User: The target is the bacterial nitrogen regulatory protein P-II, with this sequence: MGLKGILAFIRPSKHQATRQALEAAGVISYTTFRVLGRGRQRGLRFAATPEGPPAIPFLPKQCFSLLIEESQVPAAVEAIQKANRTGKGEHGDGKILVLDVSDAVRISTDERGPAAV

The starting design is a 79-residue minibinder: MTLEVLNLNTGELEEGTILEMQEIKGDDFRIFNIRARTASGRELLVLLVYDEEDGDEFVNVRVIDDDDDDDEYPAHLKN

What is the site like?

Model: The target's strands offer hydrophobic Phe9, Phe33, Leu36, Leu97 and Leu99, along with basic Arg34, Arg38 and Lys95. Its loops add Arg40, Arg42, Phe46 and Phe58. Structures and verdicts here all come from computation, not measurement.

User: Evaluate the effect of p.Tyr73Arg/p.His76Glu on affinity. Binder Tyr73 grazes target Leu36, and His76 has no lasting contact.

Model: Predicted affinity decreases, so the starting design remains the baseline. The variant cannot be placed confidently, which such sparse original contacts do not explain.

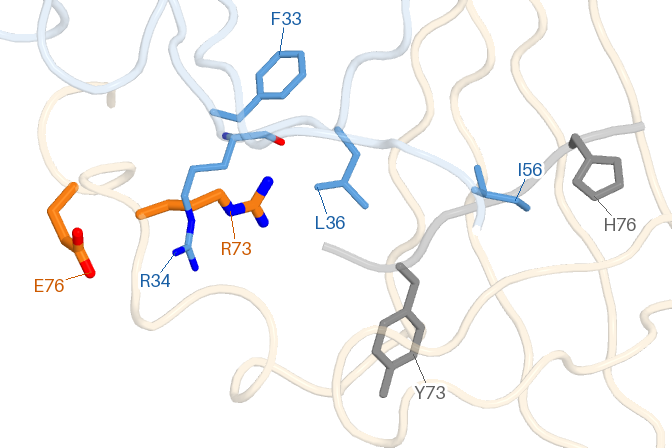
Edits p.Tyr73Arg/p.His76Glu, overlaid on the earlier pose near target Phe33, Arg34 and Leu36, with old side chains gray, new ones orange and target residues blue. The close-ups each come from a single predicted structure, whose polar contacts are dashed; some don't hold up in repeat predictions, and the text doesn't count them.

User: What would you expect from p.Ile31Gln/p.Asp54Phe/p.Pro74Ser? Binder Ile31 rests on target Leu99, Asp54 forms a salt bridge with target Lys95, and Pro74 lies against target Leu36 and Phe58.

Model: Expect much weaker binding, with no reliable pose. Hydrophobic contacts turn polar while a charge partner disappears, and any of these changes could be responsible.

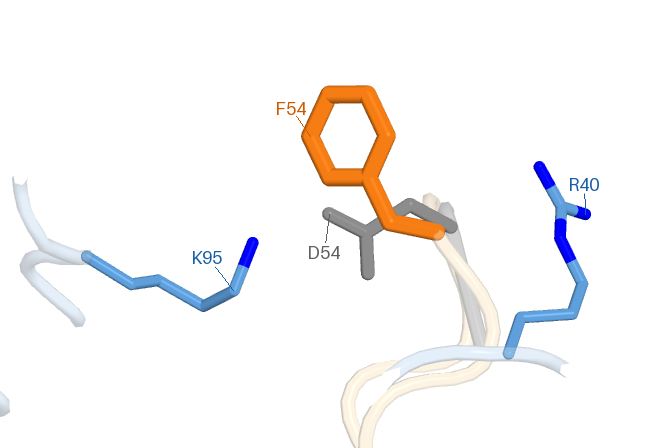
Edit p.Asp54Phe, overlaid on the earlier pose beside target Arg40 and Lys95.

User: Is p.Asp56Gln/p.Asp68Gly an upgrade? Binder Asp56, in strand 5, pairs with target Lys95, while loop residue Asp68 makes no regular contact.

Model: Yes, a predicted upgrade, and the new baseline. Gln56 only brushes target Arg38, Gly39 and Lys95, and Gly68 stays clear. The pose shifts: binder Phe58 leaves Lys95, Glu53 forms a salt bridge to it, and Glu4 and Leu13 reach target Phe46. That rearrangement may supply the gain, though neither edit can be credited alone.

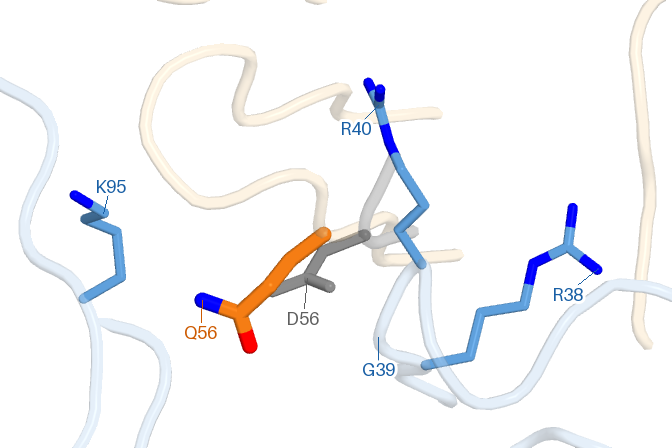
Edit p.Asp56Gln with target Arg38, Gly39, Arg40 and Lys95.

User: With p.Leu13His/p.Glu52Leu, would the complex be more or less stable? Binder Leu13 leans on target Phe46, and Glu52 just reaches target Arg40.

Model: About equally stable in the prediction, so the baseline stays. Neither new residue holds a contact, and binder Glu4 also leaves Phe46. Binder Gly55 loses its backbone hydrogen bond to Arg40, but Gln56 and Glu57 settle against target Gly39 and Phe58, perhaps compensating.

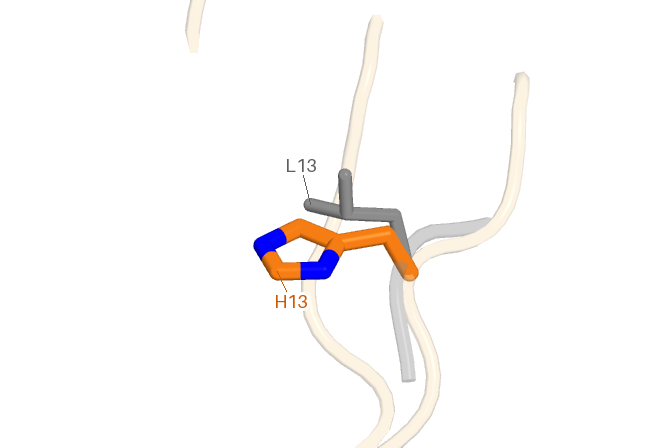
Edit p.Leu13His, with the old binder overlaid on the new pose and no target residue near enough to draw.

User: How does p.Leu6Glu/p.Asn60Tyr affect affinity? Binder Leu6 has no stable contact. Asn60, in strand 5, sits against target Phe33 and hydrogen-bonds to the target backbone at Arg34.

Model: Predicted affinity falls sharply, and no dependable pose emerges. Tyrosine is probably too large to reproduce that close hydrogen bond, although a charge at position 6 could also disturb the binder's fold.

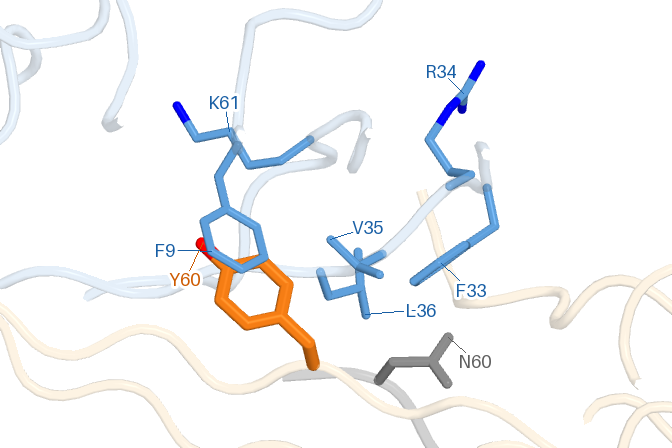
Edit p.Asn60Tyr among target Phe9, Phe33, Arg34 and Val35.

User: What should I expect from p.Asn60Phe/p.Arg62Tyr? Binder Asn60 has those same contacts, and Arg62 skims target Phe33.

Model: Expect far weaker binding, again without a trustworthy pose. Both aromatic replacements at position 60 accompany large drops, suggesting a need for a small polar side chain, though neither is tested alone.

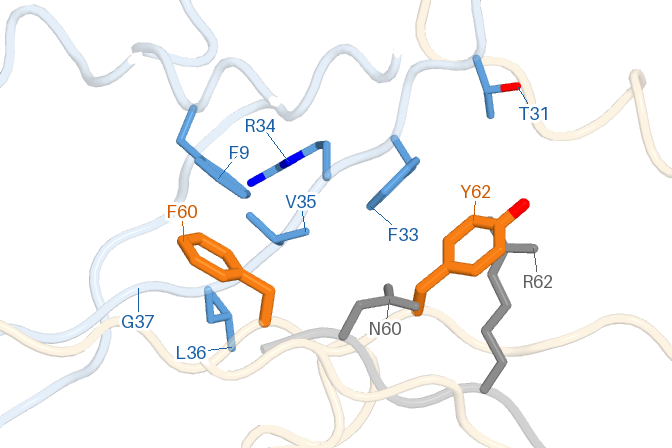
Edits p.Asn60Phe/p.Arg62Tyr near target Phe9, Phe33 and Arg34.

User: Would p.Phe29Ser/p.Asp54Glu be an upgrade? Binder Phe29, in strand 3, covers target Leu97 and Leu99, and Asp54 pairs with target Lys95.

Model: No, a large predicted downgrade, with the placement uncertain. Serine is too small and polar to cover those leucines, a plausible cause. Glutamate keeps the charge, but its extra length may also matter.

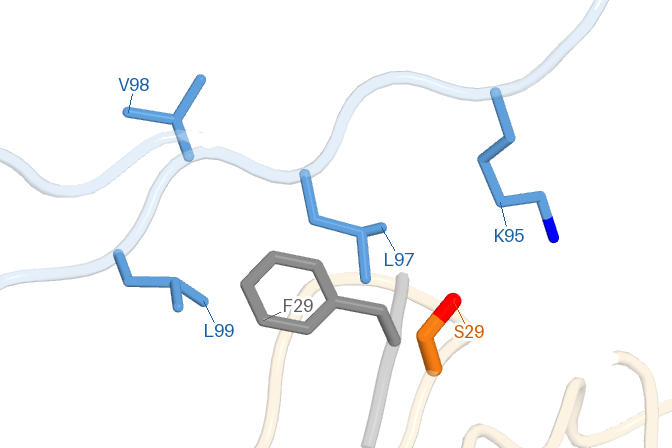
Edit p.Phe29Ser facing target Lys95, Leu97, Val98 and Leu99.

User: Would p.Glu53Tyr/p.Glu72Asp make the complex more or less stable? In the binder's loops, Glu53 pairs with target Lys95, while Glu72 pairs with target Arg34 and lies along Leu36.

Model: Less stable, as modelled, so the baseline holds. Tyr53 finds no partner, and the shorter Asp72 merely grazes Leu36. Binder Gly55 also loses its backbone bond to target Arg40. The lost electrostatic attraction may outweigh some added packing by binder Gln56 and Phe58.

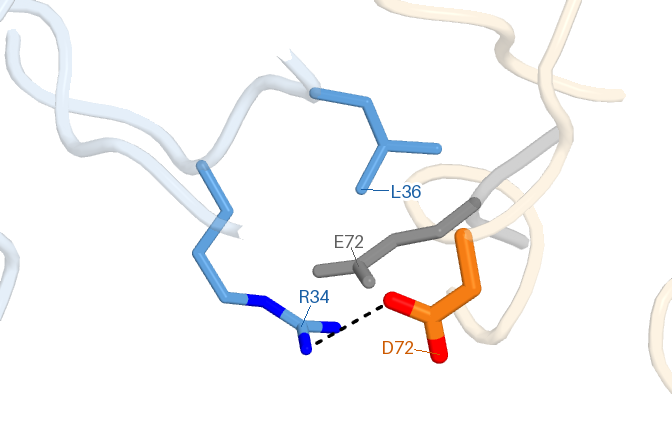
Edit p.Glu72Asp beside target Arg34 and Leu36.

User: Evaluate p.Leu8Ala/p.Glu57Thr. Binder Leu8 has no persistent contact. Glu57, in strand 5, meets target Arg38 through a backbone hydrogen bond, packing and a salt bridge.

Model: Computed affinity decreases greatly, and the pose is unresolved. Threonine could keep a backbone bond but lacks glutamate's reach and charge, making position 57 the likelier cause.

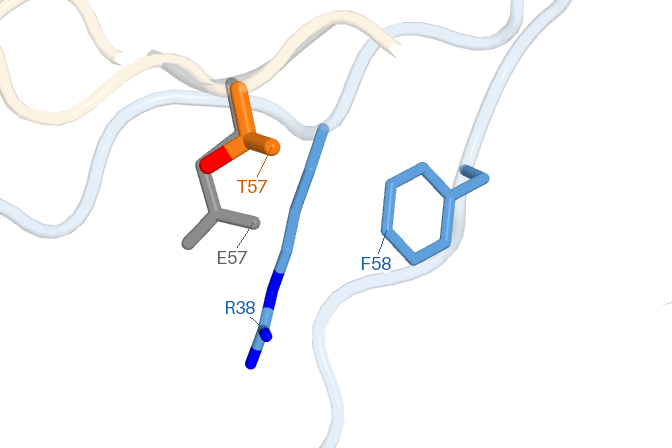
Edit p.Glu57Thr near target Arg38 and Phe58.

User: What would you expect with p.Gln56Asp/p.His76Arg? Binder Gln56 lightly touches target Arg38, Gly39 and Lys95, and His76 now rests on target Leu44.

Model: Expect weaker binding, so neither edit is kept. The restored Asp56 brushes target Arg38, Gly39 and Arg40 without recovering its salt bridge to Lys95. Arg76 lies on target Phe46, which binder Glu4 leaves. Binder Gly55 loses its backbone bond to Arg40, which may contribute, although an earlier variant tolerates that loss.

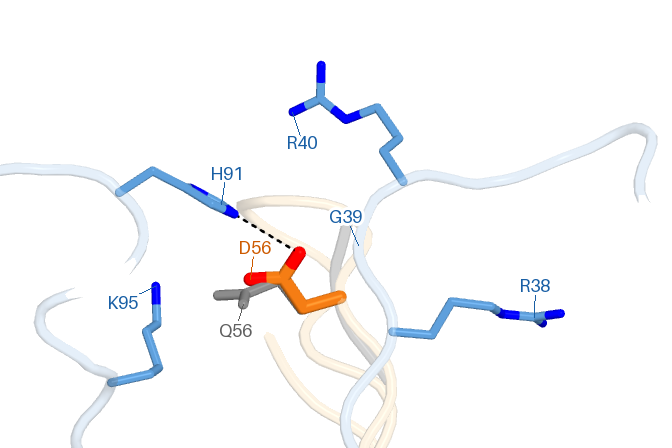
Edit p.Gln56Asp with target Arg38, Gly39, Arg40 and Lys95.

User: Is p.Glu52Asp/p.Gly55Asp an upgrade? Binder Glu52 is only in marginal contact with target Arg40, and Gly55 bonds to that arginine backbone to backbone.

Model: Yes, an upgrade by prediction, and both edits join the baseline. Asp52 forms a salt bridge with Arg40. Asp55 keeps the backbone bond and adds a salt bridge to target Arg42. Matching this basic loop with acids probably outweighs the loss of binder Glu72's pairing with target Arg34.

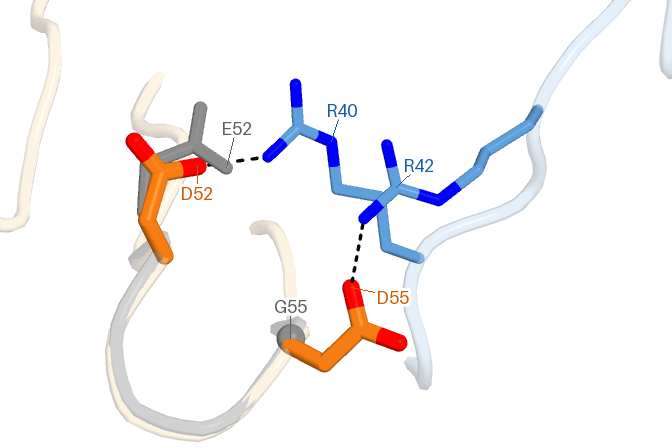
Edits p.Glu52Asp/p.Gly55Asp with target Arg40 and Arg42.

User: Is the complex more or less stable with p.Leu47Met/p.Asp70Pro/p.Pro74Val? Binder Leu47, in strand 4, contacts target Phe33. Asp70 grazes target Arg34, and Pro74 nestles against target Leu36, Phe46 and Phe58.

Model: Much more stable in the model, making this the baseline. Met47 spans target Phe9 and Phe33, Pro70 has no steady partner, and Val74 keeps Phe46 and Phe58 but leaves Leu36. Binder Glu57 also gains packing on target Arg40. Flexible methionine may fill the aromatic patch better, and proline may stiffen its loop, but their contributions cannot be separated from valine's.

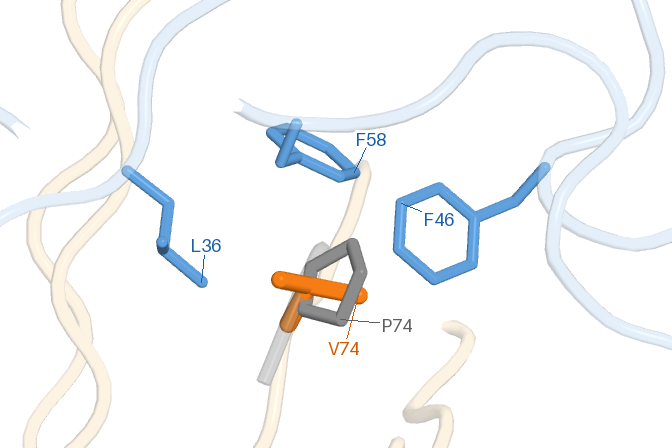
Edit p.Pro74Val beside target Leu36, Phe46 and Phe58.

User: Evaluate the effect of p.Asp51Glu/p.Asp54His/p.Glu57Ala on affinity. Binder Asp51 and Asp54 pair with target Lys95, while Glu57 pairs with target Arg38 and lies against Arg40.

Model: Predicted affinity drops steeply. Glu51 still touches Lys95 and His54 hydrogen-bonds to it, but neither forms a salt bridge. Ala57 retains only the backbone bond to Arg38, and binder Asp52 loses its pairing with Arg40. Dismantling this charge network probably explains the drop.

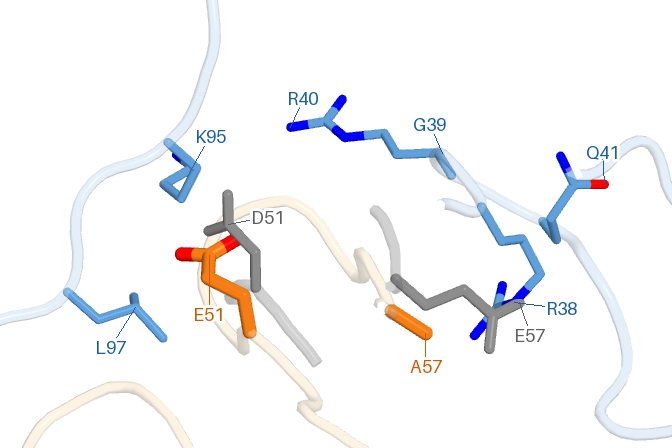
Edits p.Glu57Ala/p.Asp51Glu with target Arg38, Arg40 and Lys95.

User: What would you expect from p.Arg30Tyr/p.Val49Thr/p.Tyr50Phe? Binder Arg30 has no regular partner. In strand 4, Val49 touches target Phe9 and Tyr50 leans on target Arg40.

Model: Expect roughly unchanged binding, leaving the baseline in place. Thr49 and Phe50 preserve those contacts, presumably because their shapes resemble the originals, and Tyr30 just brushes Arg40. Binder Ile31 slips off target Leu99, while Glu57 gains a hydrogen bond to the target backbone at Gln41.

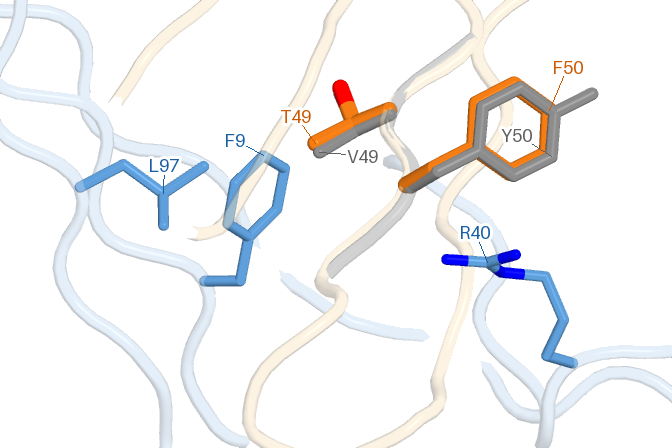
Edits p.Val49Thr/p.Tyr50Phe near target Phe9, Arg40 and Leu97.

User: Does p.Glu4Asp/p.Glu72Lys count as an upgrade? Binder Glu4 skims target Phe46. Glu72 lies on target Leu36 and, in this baseline, pairs with Arg34 again.

Model: No, more of a predicted sidegrade, and it is not kept. Asp4 rests on Phe46, while Lys72 loses contact. Neighbouring binder Asp71 takes over both Arg34 and Leu36, which probably cushions the charge reversal.

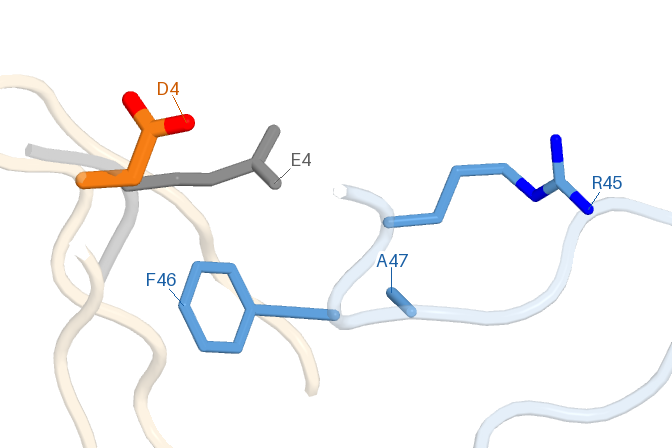
Edit p.Glu4Asp near target Arg45, Phe46 and Ala47.

User: Would p.Glu4Met/p.Asp52Val/p.Glu53Lys leave the complex more or less stable? Binder Glu4 grazes target Phe46, while Asp52 and Glu53 pair with target Arg40 and Lys95, respectively.

Model: Less stable, the prediction says. Met4 still only grazes Phe46, and Val52 and Lys53 have no lasting partners. Binder Tyr50 also leaves Arg40, though Asp71 gains a salt bridge to target Arg34. Removing acids and adding a lysine likely suits this basic surface poorly.

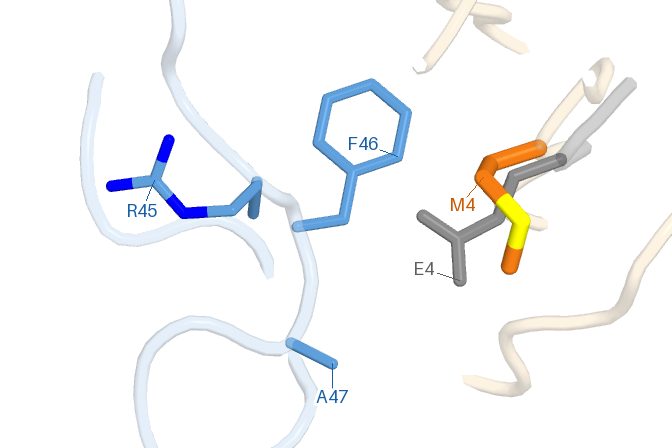
Edit p.Glu4Met near target Arg45, Phe46 and Ala47.

User: Which design is best overall?

Model: The one carrying p.Leu47Met/p.Glu52Asp/p.Gly55Asp/p.Asp56Gln/p.Asp68Gly/p.Asp70Pro/p.Pro74Val. It is predicted to bind far better than the start, with a confidently modelled interface: MTLEVLNLNTGELEEGTILEMQEIKGDDFRIFNIRARTASGRELLVMLVYDDEDDQEFVNVRVIDDDGDPDEYVAHLKN

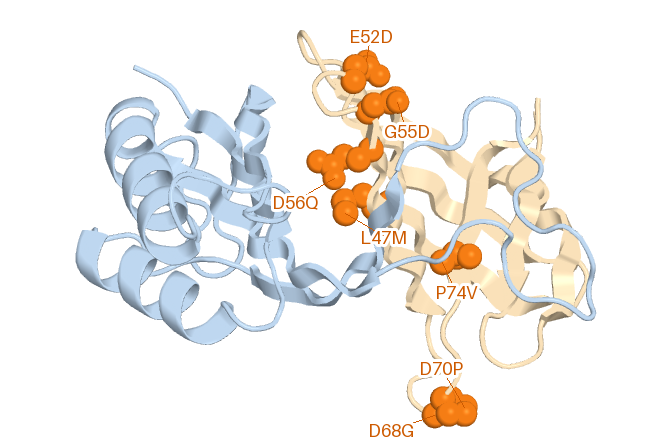
The whole final complex, with the target pale blue, the binder pale orange and side chains that differ from the start as orange spheres.

User: What does this target want from a binder?

Model: The predictions favor a strand paired with the target's backbone, with binder residues 55, 57 and 59 bonding to target Arg40, Arg38 and Leu36, and a compact polar Asn60 beside target Phe33.

They favor acids around that strand: binder Asp51, Glu53 and Asp54 for target Lys95, Asp52 for Arg40, Asp55 for Arg42 and Glu57 for Arg38. Not every acid is needed, since the best design has glutamine at 56, and position 72 tolerates lysine when a neighbour takes over.

They also favor hydrophobic cover: binder Phe29 on target Leu97 and Leu99, Met47 and Phe58 around target Phe9, and Val74 on target Phe46 and Phe58.

Edits always come in groups here, so individual roles are inferred. Still, the predictions argue against aromatics at binder position 60, small polar residues at 29 or 74, replacing Asp54 or Glu57, and stripping negative charge from the loop that faces target Arg40 and Lys95.